# Designing an antibody against a DUF503 protein

The target is a DUF503 domain-containing protein from Thermotogales, possibly a single domain of it.

Target sequence: MITVFVGVLHIKFRLFGVKSLKDKRSVIKNLISRISKDYNVSIIETDSTNSKNWASIGVAMVGKDRNHIDRIFDKIVDFVEYRMGLSVIDEEREVF

Starting antibody Fv: VH: QVQLVQSGAEVKKPGASVKVSCKASGYTFTHHAISWVRQAPGQGLEWMGVINARGYTEYAQKLQGRVTMTTDTSTSTAYMELRSLRSDDTAVYYCARYGDGSFDVWGQGTTVTVSS VL: DIQMTQSPSSLSASVGDRVTITCRASEDIDGLLSWYQQKPGKAPKLLIYAANTLDTGVPSRFSGSGSGTDFTLTISSLQPEDFATYYCQQFEGSDTFGQGTKLEIK

Backbone model:
């Protein structure tokens, strides 16, 4: 039997300096697009609120081992914080 | 068993600084931001600011310039330093963990008394 | 900063009463609101997050409702342990609290 791990990552973050919901949608669309291009993951925006200052994304992937999934999720979180300048406030992850 | 444990009570004179620590256990420290909240005697709760483990900070406007929040991930500890203390800074200072869009875990509180 | 106004500031009630506490935000916060209970000498305790979701272990007599600017905490049948001060808090920005509602035994 081949073992397949499933990873789920959910992060909630603040958007500093965003002035409208239109600007927020542009930031989130760009974020999702860039992550989707660089990583073999399924990714969606999970926050349904009309907040200008908060957003959240949900990410899922499969992998051959837990450490690989954790490394990819670490890279995604670092990308959100350091490359996109979005401040991660809450993170949940599980690997099944 | 998620727990936030704060440093002990402090008595300070006006003009001094205070640094309160908040040690986290029972969870992955870098996964949750820490906020600081204070409560003056007989008064309500006042949000002071938030820090994540990656260096992001946001401070209440009235405290901007007087407060610094830091973390040490190697010890799972958050710190709050308040400078240029005044008598109206007398309060119980709480740390609280951000989780699920709320403060789901609170420290026991640290009493800071500012008197001459 | 978003201002949070609670009503009433204090309330006297008897065990078994139904109690309603309201919280109004100065601007739209969607559902980004939590309710806390605080007893003297203790840290606040989370009751409800996301306006209407009970935290684990909170009795079902507590409920929250509302969205946008107007929010309500309801205790359907007061128990002796429910006499405390209750705070709302918004999380849209600067995470400000309401001024509190003190619930006392009549």
């Amino acid at each position: 039997m081949i073992t397949v791990f499933v990873g789920v990552l959910h992060i909630k973050f603040r958007l500093f300096g965003v002035k409208s919901l239109k600007d927020k949608r542009s930031v989130i669309k760009n974020l999702i697009s860039r992550i989707s291009k660089d990583y073999n993951v399924s990714i969606i925006e999970t926050d349904s609120t009309n907040s200008k200052n908060w957003a959240s994304i949900g990410v899922a992937m499969v992998g051959k081992d837990r450490n690989h999934i954790d490394r990819i999720f670490d890279k995604i979180v670092d990308f959100v914080e350091y490359r996109m300048g979005l401040s991660v406030i809450d993170e949940e992850r599980e690997v099944f | 068993q998620v727990q936030l444990v704060q440093s002990g009570a402090e008595v300070k004179k006006p003009g001094a600084s205070v640094k309160v620590s908040c040690k986290a256990s029972g969870y992955t420290f870098t996964h949750h931001a820490i906020s600081w909240v204070r409560q003056a005697p007989g008064q309500g709760l006042e949000w002071m600011g938030v820090i994540n483990a990656r260096g992001y900070t946001e401070y209440a406007q009235k405290l901007q310039g007087r407060v610094t929040m830091t973390t040490d991930t190697s010890t799972s500890t958050a710190y709050m330093e308040l400078r240029s203390l005044r008598s109206d800074d007398t309060a119980v200072y709480y740390c609280a963990r951000y989780g699920d869009g709320s403060f789901d875990v609170w420290g026991q509180g640290t009493t800071v008394t500012v008197s001459s | 900063d978003i201002q949070m106004t609670q009503s009433p500031s204090s309330l006297s009630a008897s065990v078994g009463d139904r109690v309603t506490i309201t919280c109004r935000a100065s601007e739209d916060i969607d559902g980004l609101l939590s309710w806390y209970q605080q007893k003297p000498g203790k840290a606040p305790k989370l009751l409800i997050y996301a306006a209407n979701t009970l935290d684990t272990g909170v009795p079902s007599r507590f409920s929250g409702s509302g969205s946008g600017t107007d929010f309500t905490l309801t205790i359907s049948s007061l128990q002796p342990e429910d006499f405390a001060t209750y705070y709302c808090q918004q999380f849209e920005g600067s995470d400000t609290f309401g001024q509190g509602t003190k619930l006392e035994i009549k």

The site spans target strands (K12, R14, W54, S87 through R93), a helical patch (V77, D78, E81, Y82) and loops (F16, T49 through N53). Numbering is sequential along each chain. All structures and binding effects here are computed, not measured.

Each round mutates the parent, the best design so far.

## Round 1

Problem: What does heavy G99R do in CDR-H3?

Solution: Heavy G99R is expected to give a stronger binder and becomes the parent. Glycine only grazes target D90, whereas arginine forms a salt bridge with target E92. That pairing probably outweighs the lost bridge between light D95 and target R14.

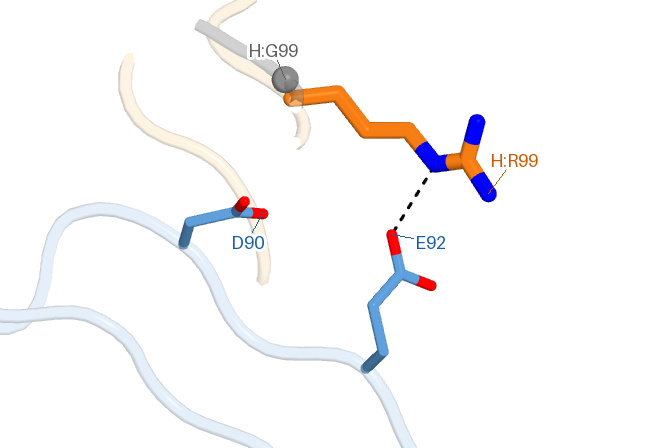
Heavy G99R beside target D90 and E92, with the old side chain gray, the new one orange and target residues blue. Dashes in these pictures mark polar contacts in a single prediction; some don't hold up in repeat predictions, and the text doesn't count them.

## Round 2

Problem: How does heavy H31Y fare in CDR-H1?

Solution: With heavy H31Y, a weaker binder is expected, so the parent stays. Tyrosine keeps histidine's backbone hydrogen bond to target E91 and its packing against E91 and R93, even adding a hydrogen bond to R93. These contacts do not explain the decline.

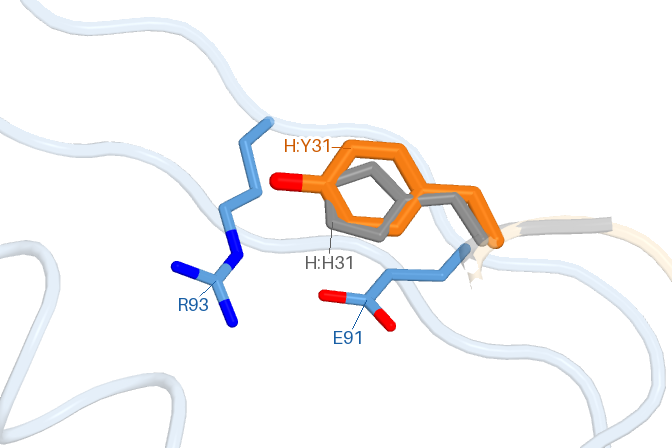
Heavy H31Y with target E91 and R93.

## Round 3

Problem: What follows from heavy Y56W in CDR-H2?

Solution: Heavy Y56W is expected to be a stronger binder and is carried forward. Tryptophan gives up tyrosine's hydrogen bond to target R14 and contact with F16, but still rests against R14, S87 and I89 and now reaches W54. Its broader ring may cover this strand surface better. Heavy Y98 also gains packing against target K12.

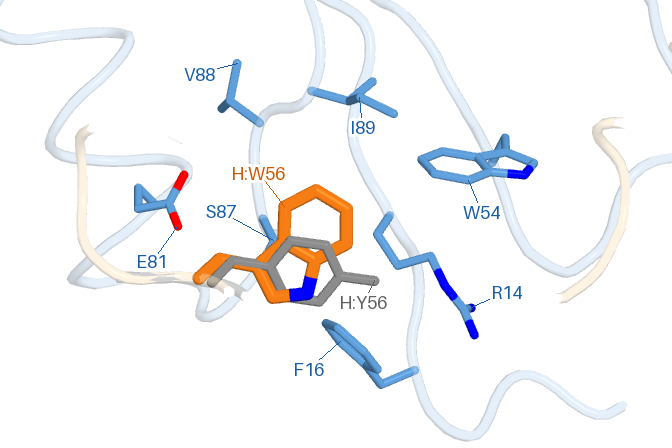
Heavy Y56W among target R14, F16, W54, S87 and I89.

## Round 4

Problem: What happens with light E92F in CDR-L3?

Solution: Light E92F is expected to be a much weaker binder and is dropped. Glutamate hydrogen-bonds to target S51 and N53, while its backbone bonds to N53 and W54. With phenylalanine, no reliable binding arrangement emerges, plausibly because a bulky nonpolar ring suits this polar loop poorly.

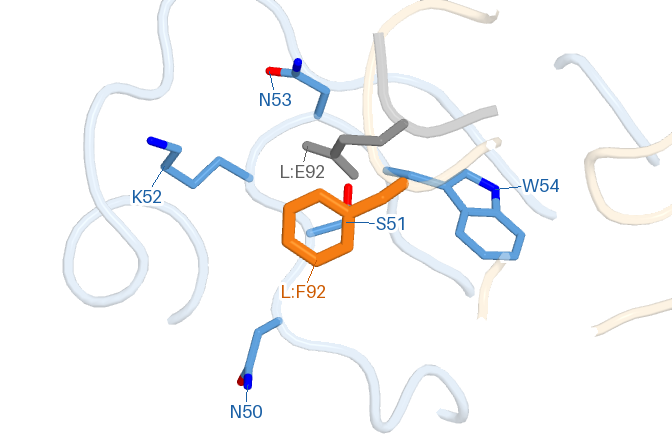
Light E92F beside target N50 through W54.

## Round 5

Problem: Does heavy T30L in CDR-H1 change the prediction?

Solution: A weaker binder is expected from heavy T30L, which is discarded. Neither residue touches the target consistently, so the effect is probably indirect: heavy W56 loses contact with target I89, and heavy D100 sits near the similarly charged target D90.

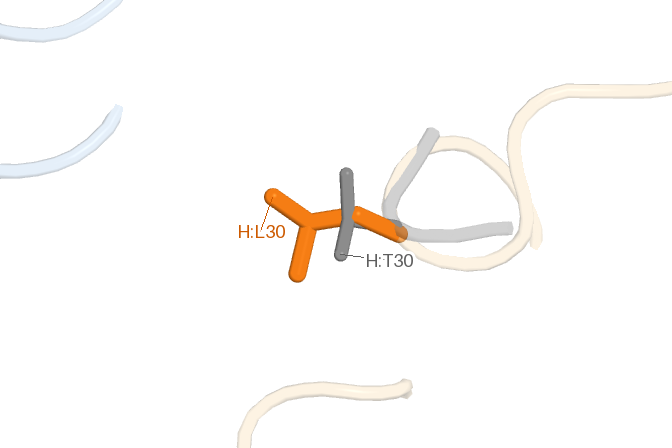
Heavy T30L, with no target residue near enough to draw.

## Round 6

Problem: What does light F91Y do in CDR-L3?

Solution: Light F91Y is expected to make a weaker binder, and phenylalanine stays. The backbone hydrogen bond to target W54 survives, but heavy W56 loses its packing on that residue, as does light D30 on target T49. The added hydroxyl may nudge neighboring loops.

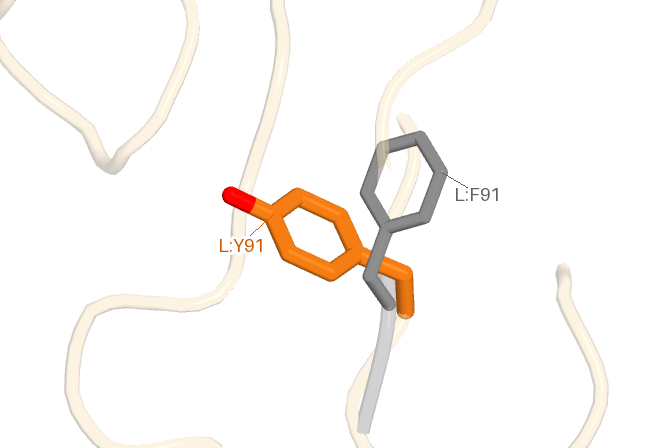
Light F91Y, with no target residue within drawing range.

## Round 7

Problem: How does heavy N52D fare in CDR-H2?

Solution: Heavy N52D is set aside as an expected much weaker binder. Asparagine hydrogen-bonds to target E81 and the V88 backbone. Aspartate lacks that donor group, bonds to S87 instead and puts negative charge beside E81, a likely source of repulsion. Heavy W56 also loses most of its packing.

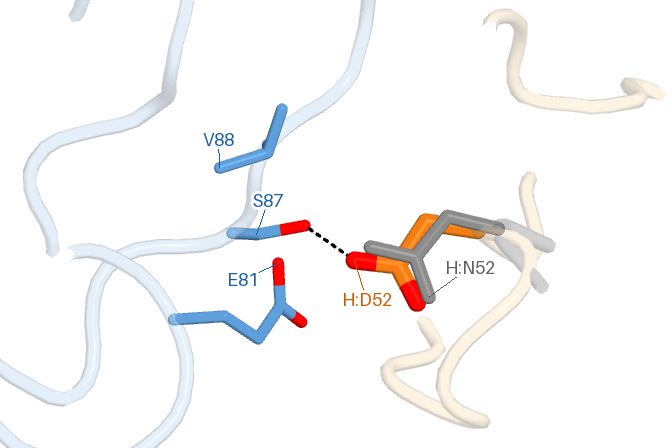
Heavy N52D with target E81, S87 and V88.

## Round 8

Problem: What comes of light L32E + N52S, in CDR-L1 and CDR-L2?

Solution: Light L32E + N52S is expected to bind about as well as the parent, which stays. Leucine only brushes the target; glutamate forms a salt bridge with target K12 but lies near acidic D47, so attraction and repulsion may cancel. Light position 52 makes no lasting contact with either side chain.

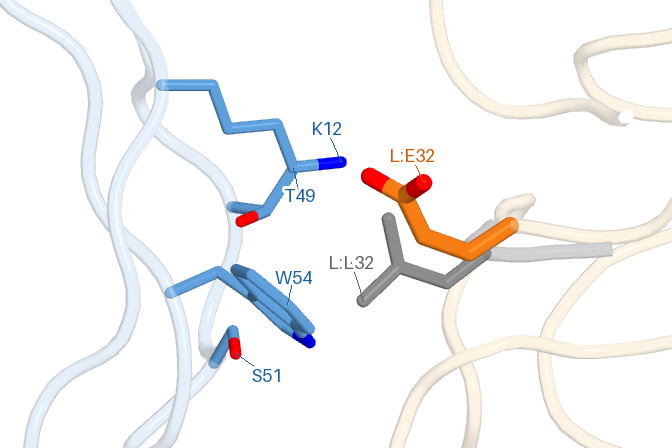
Light L32E near target K12, T49, S51 and W54.

## Round 9

Problem: What is the effect of heavy D100Y in CDR-H3?

Solution: Heavy D100Y leaves expected binding essentially unchanged and is not kept. Tyrosine adds packing against target E92 and retains the backbone hydrogen bond to D90, suggesting that the main chain matters most here.

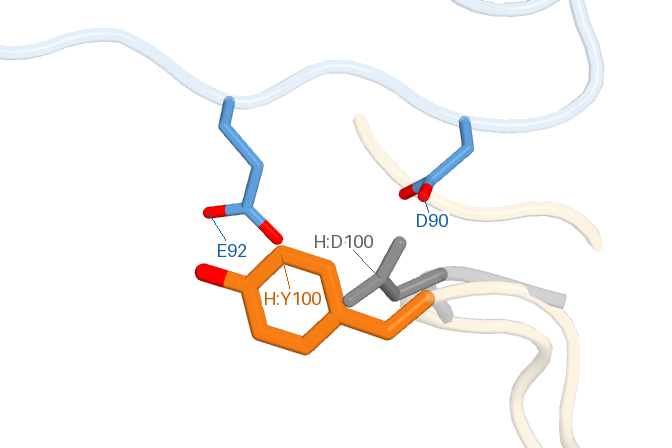
Heavy D100Y with target D90 and E92.

## Round 10

Problem: What does heavy Y98D do in CDR-H3?

Solution: Heavy Y98D is expected to be a far weaker binder and is discarded. Tyrosine hydrogen-bonds to target K12 and lies against K12, I89 and D90. The short aspartate scarcely reaches I89 and D90, probably leaving a gap, and heavy D100 loses its backbone bond to target D90.

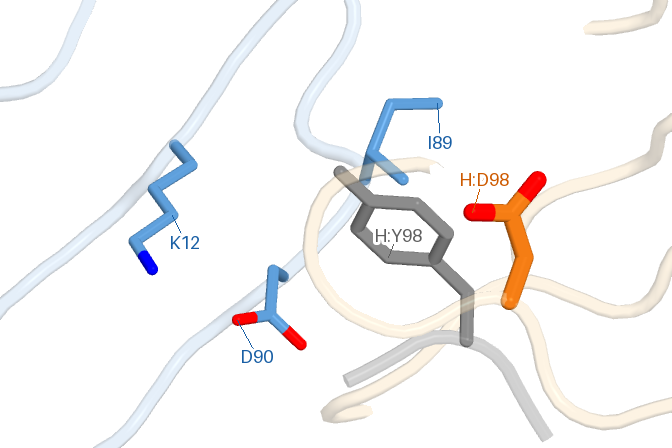
Heavy Y98D with target K12, I89 and D90.

## Round 11

Problem: How does light G31T + G93D, in CDR-L1 and CDR-L3, compare?

Solution: Light G31T + G93D is expected to be a stronger binder and becomes the parent. Light T31 just grazes target T49, where glycine made no lasting contact. Light D93 trades glycine's faint touch on target N53 for a salt bridge with R14. That bridge could explain the gain, but neither mutation is tested alone.

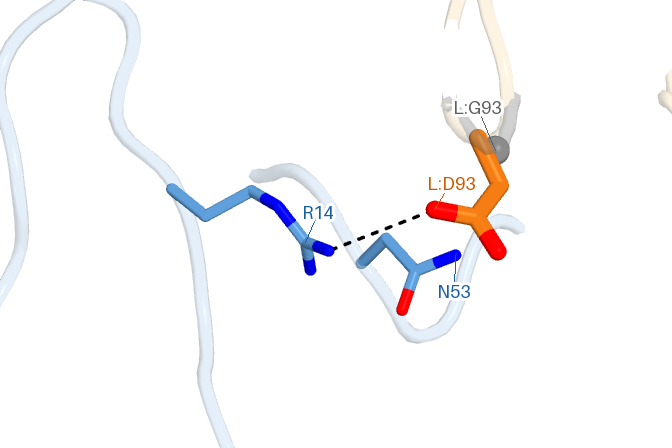
Light G93D with target R14 and N53.

## Round 12

Problem: What happens with light L32R in CDR-L1?

Solution: A much weaker binder is expected from light L32R, so leucine stays. Arginine turns a glancing contact with target T49 into packing and a hydrogen bond. However, heavy Y98 loses target K12, which pairs with heavy D100 instead, and heavy W56 loses target W54. The long, positive side chain may displace the lysine.

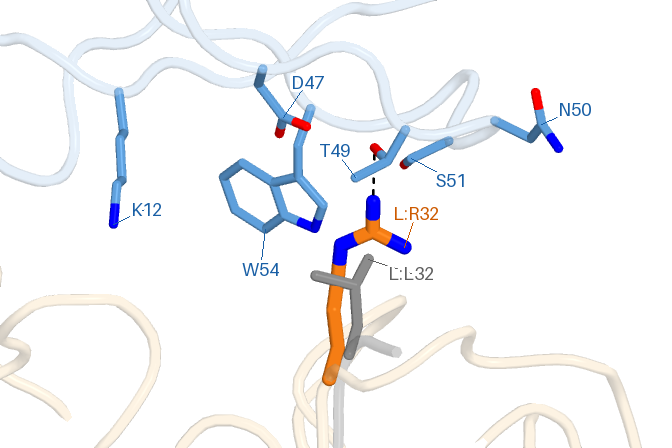
Light L32R among target K12, D47, T49 and W54.

## Round 13

Problem: What follows from heavy A33V in CDR-H1?

Solution: Heavy A33V is expected to be a far weaker binder and is dropped. Valine still packs against target I89 but loses alanine's backbone hydrogen bond to it, perhaps because its branched side chain holds the chains apart. Heavy R54 also loses its salt bridge with target D78.

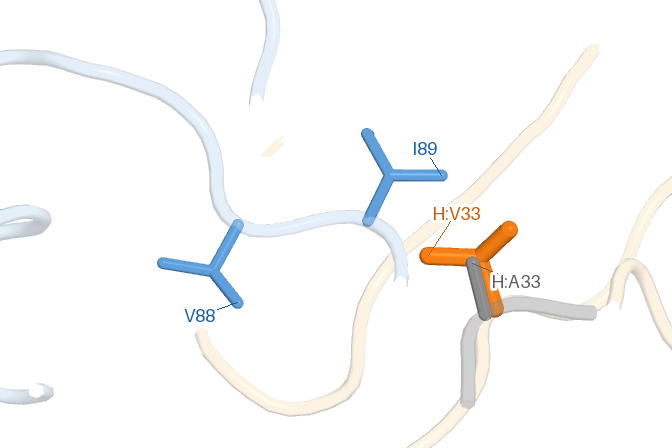
Heavy A33V against target V88 and I89.

## Round 14

Problem: How does heavy G101D fare in CDR-H3?

Solution: Heavy G101D is expected to be neither stronger nor weaker, so the parent stays. Aspartate forms a salt bridge with target K12, which glycine hardly reaches. The cost may match the benefit, since heavy Y98 stops packing on that lysine and heavy D100 nears acidic target E92.

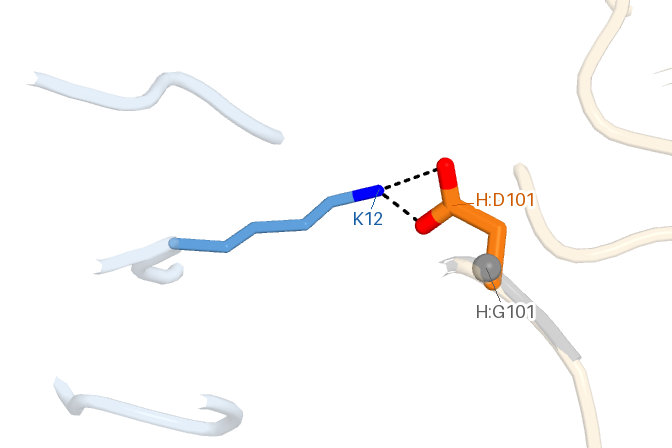
Heavy G101D with target K12.

## Round 15

Problem: What comes of heavy E58Y + light E92Q, in CDR-H2 and CDR-L3?

Solution: Heavy E58Y + light E92Q is expected to be a weaker binder and is not kept. Tyrosine loses glutamate's salt bridge with target R14. Glutamine still hydrogen-bonds to target S51 and, through its backbone, N53, but gives up glutamate's other loop contacts. Either mutation could be responsible.

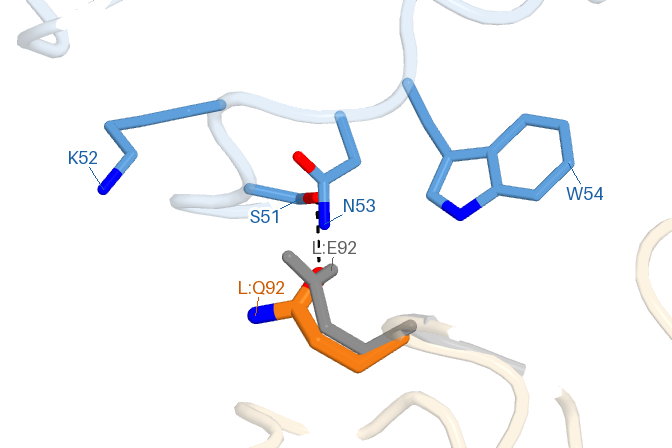
Light E92Q beside target S51 through W54.

## Round 16

Problem: What does heavy W56P do in CDR-H2?

Solution: With heavy W56P, a far weaker binder is expected, and tryptophan stays. Proline touches target E81 but abandons R14, W54, S87 and I89. Its small, rigid ring probably cannot cover that surface, and neighboring contacts rearrange.

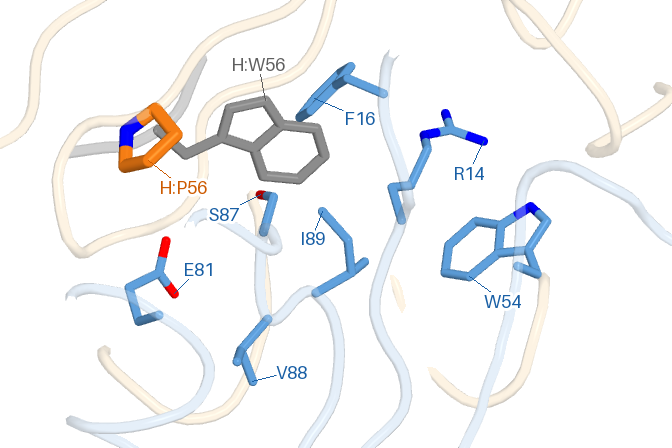
Heavy W56P among target R14, W54, E81, S87 and I89.

## Round 17

Problem: What is the effect of heavy H31R in CDR-H1?

Solution: Heavy H31R is expected to bind much like the parent, which stays. Arginine preserves histidine's backbone bond and packing and adds a salt bridge with target E91. Nearby target R93 shares its positive charge, possibly offsetting the gain.

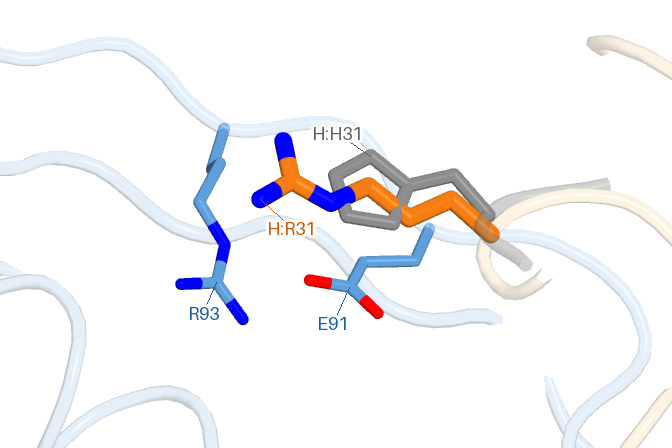
Heavy H31R with target E91 and R93.

## Round 18

Problem: What happens with heavy G101L in CDR-H3?

Solution: No clear change in binding is expected from heavy G101L, and glycine stays. Leucine packs against target W54, but heavy W56 loses that contact, while target K12 switches from heavy Y98 to heavy D100. Contacts seem to be exchanged rather than added.

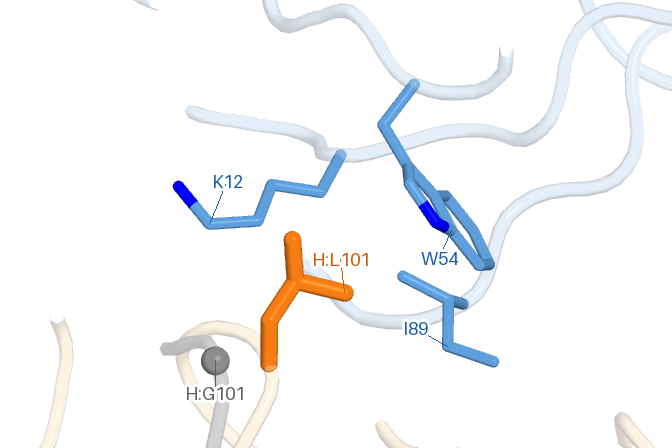
Heavy G101L with target K12, W54 and I89.

## The best design

The best design carries heavy G99R + Y56W and light G31T + G93D. It is expected to be a much stronger binder than the start, with a confidently modelled interface.

Final sequence: VH: QVQLVQSGAEVKKPGASVKVSCKASGYTFTHHAISWVRQAPGQGLEWMGVINARGWTEYAQKLQGRVTMTTDTSTSTAYMELRSLRSDDTAVYYCARYRDGSFDVWGQGTTVTVSS VL: DIQMTQSPSSLSASVGDRVTITCRASEDIDTLLSWYQQKPGKAPKLLIYAANTLDTGVPSRFSGSGSGTDFTLTISSLQPEDFATYYCQQFEDSDTFGQGTKLEIK

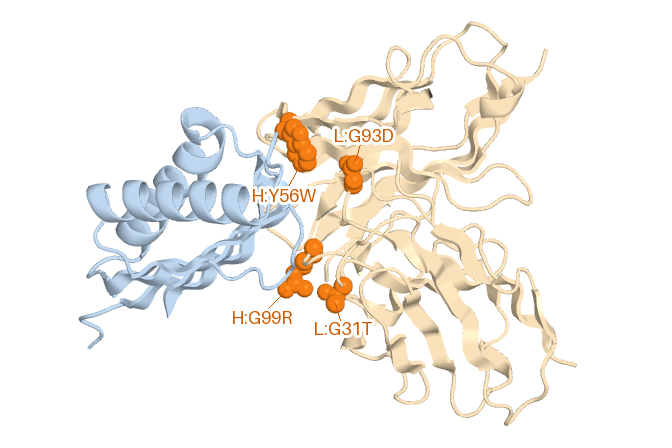
The final complex, with the target pale blue, the binder pale orange and side chains that differ from the start as orange spheres.

## What this target wants

The predictions favor backbone pairing with the target's I89 to E91 strand through heavy H31, A33 and D100, with a small side chain at heavy 33. They favor large aromatics at heavy 56 and 98: tryptophan against target R14, W54, S87 and I89, and tyrosine against target K12, I89 and D90.

Around these, the favored design matches charges: heavy R99 with target E92, heavy R54 with target D78, and heavy E58 and light D93 with target R14. The predictions also prefer neutral, hydrogen-bonding asparagine at heavy 52 and glutamate at light 92, facing the target's S51 to N53 loop.

They argue against acid at heavy 52, phenylalanine at light 92, arginine at light 32 and small replacements for the heavy-chain aromatics. Tyrosine at heavy 31 or light 91 and leucine at heavy 30 are also disfavored. Heavy 100 and 101 tolerate the changes tried, but new contacts there bring no predicted gain.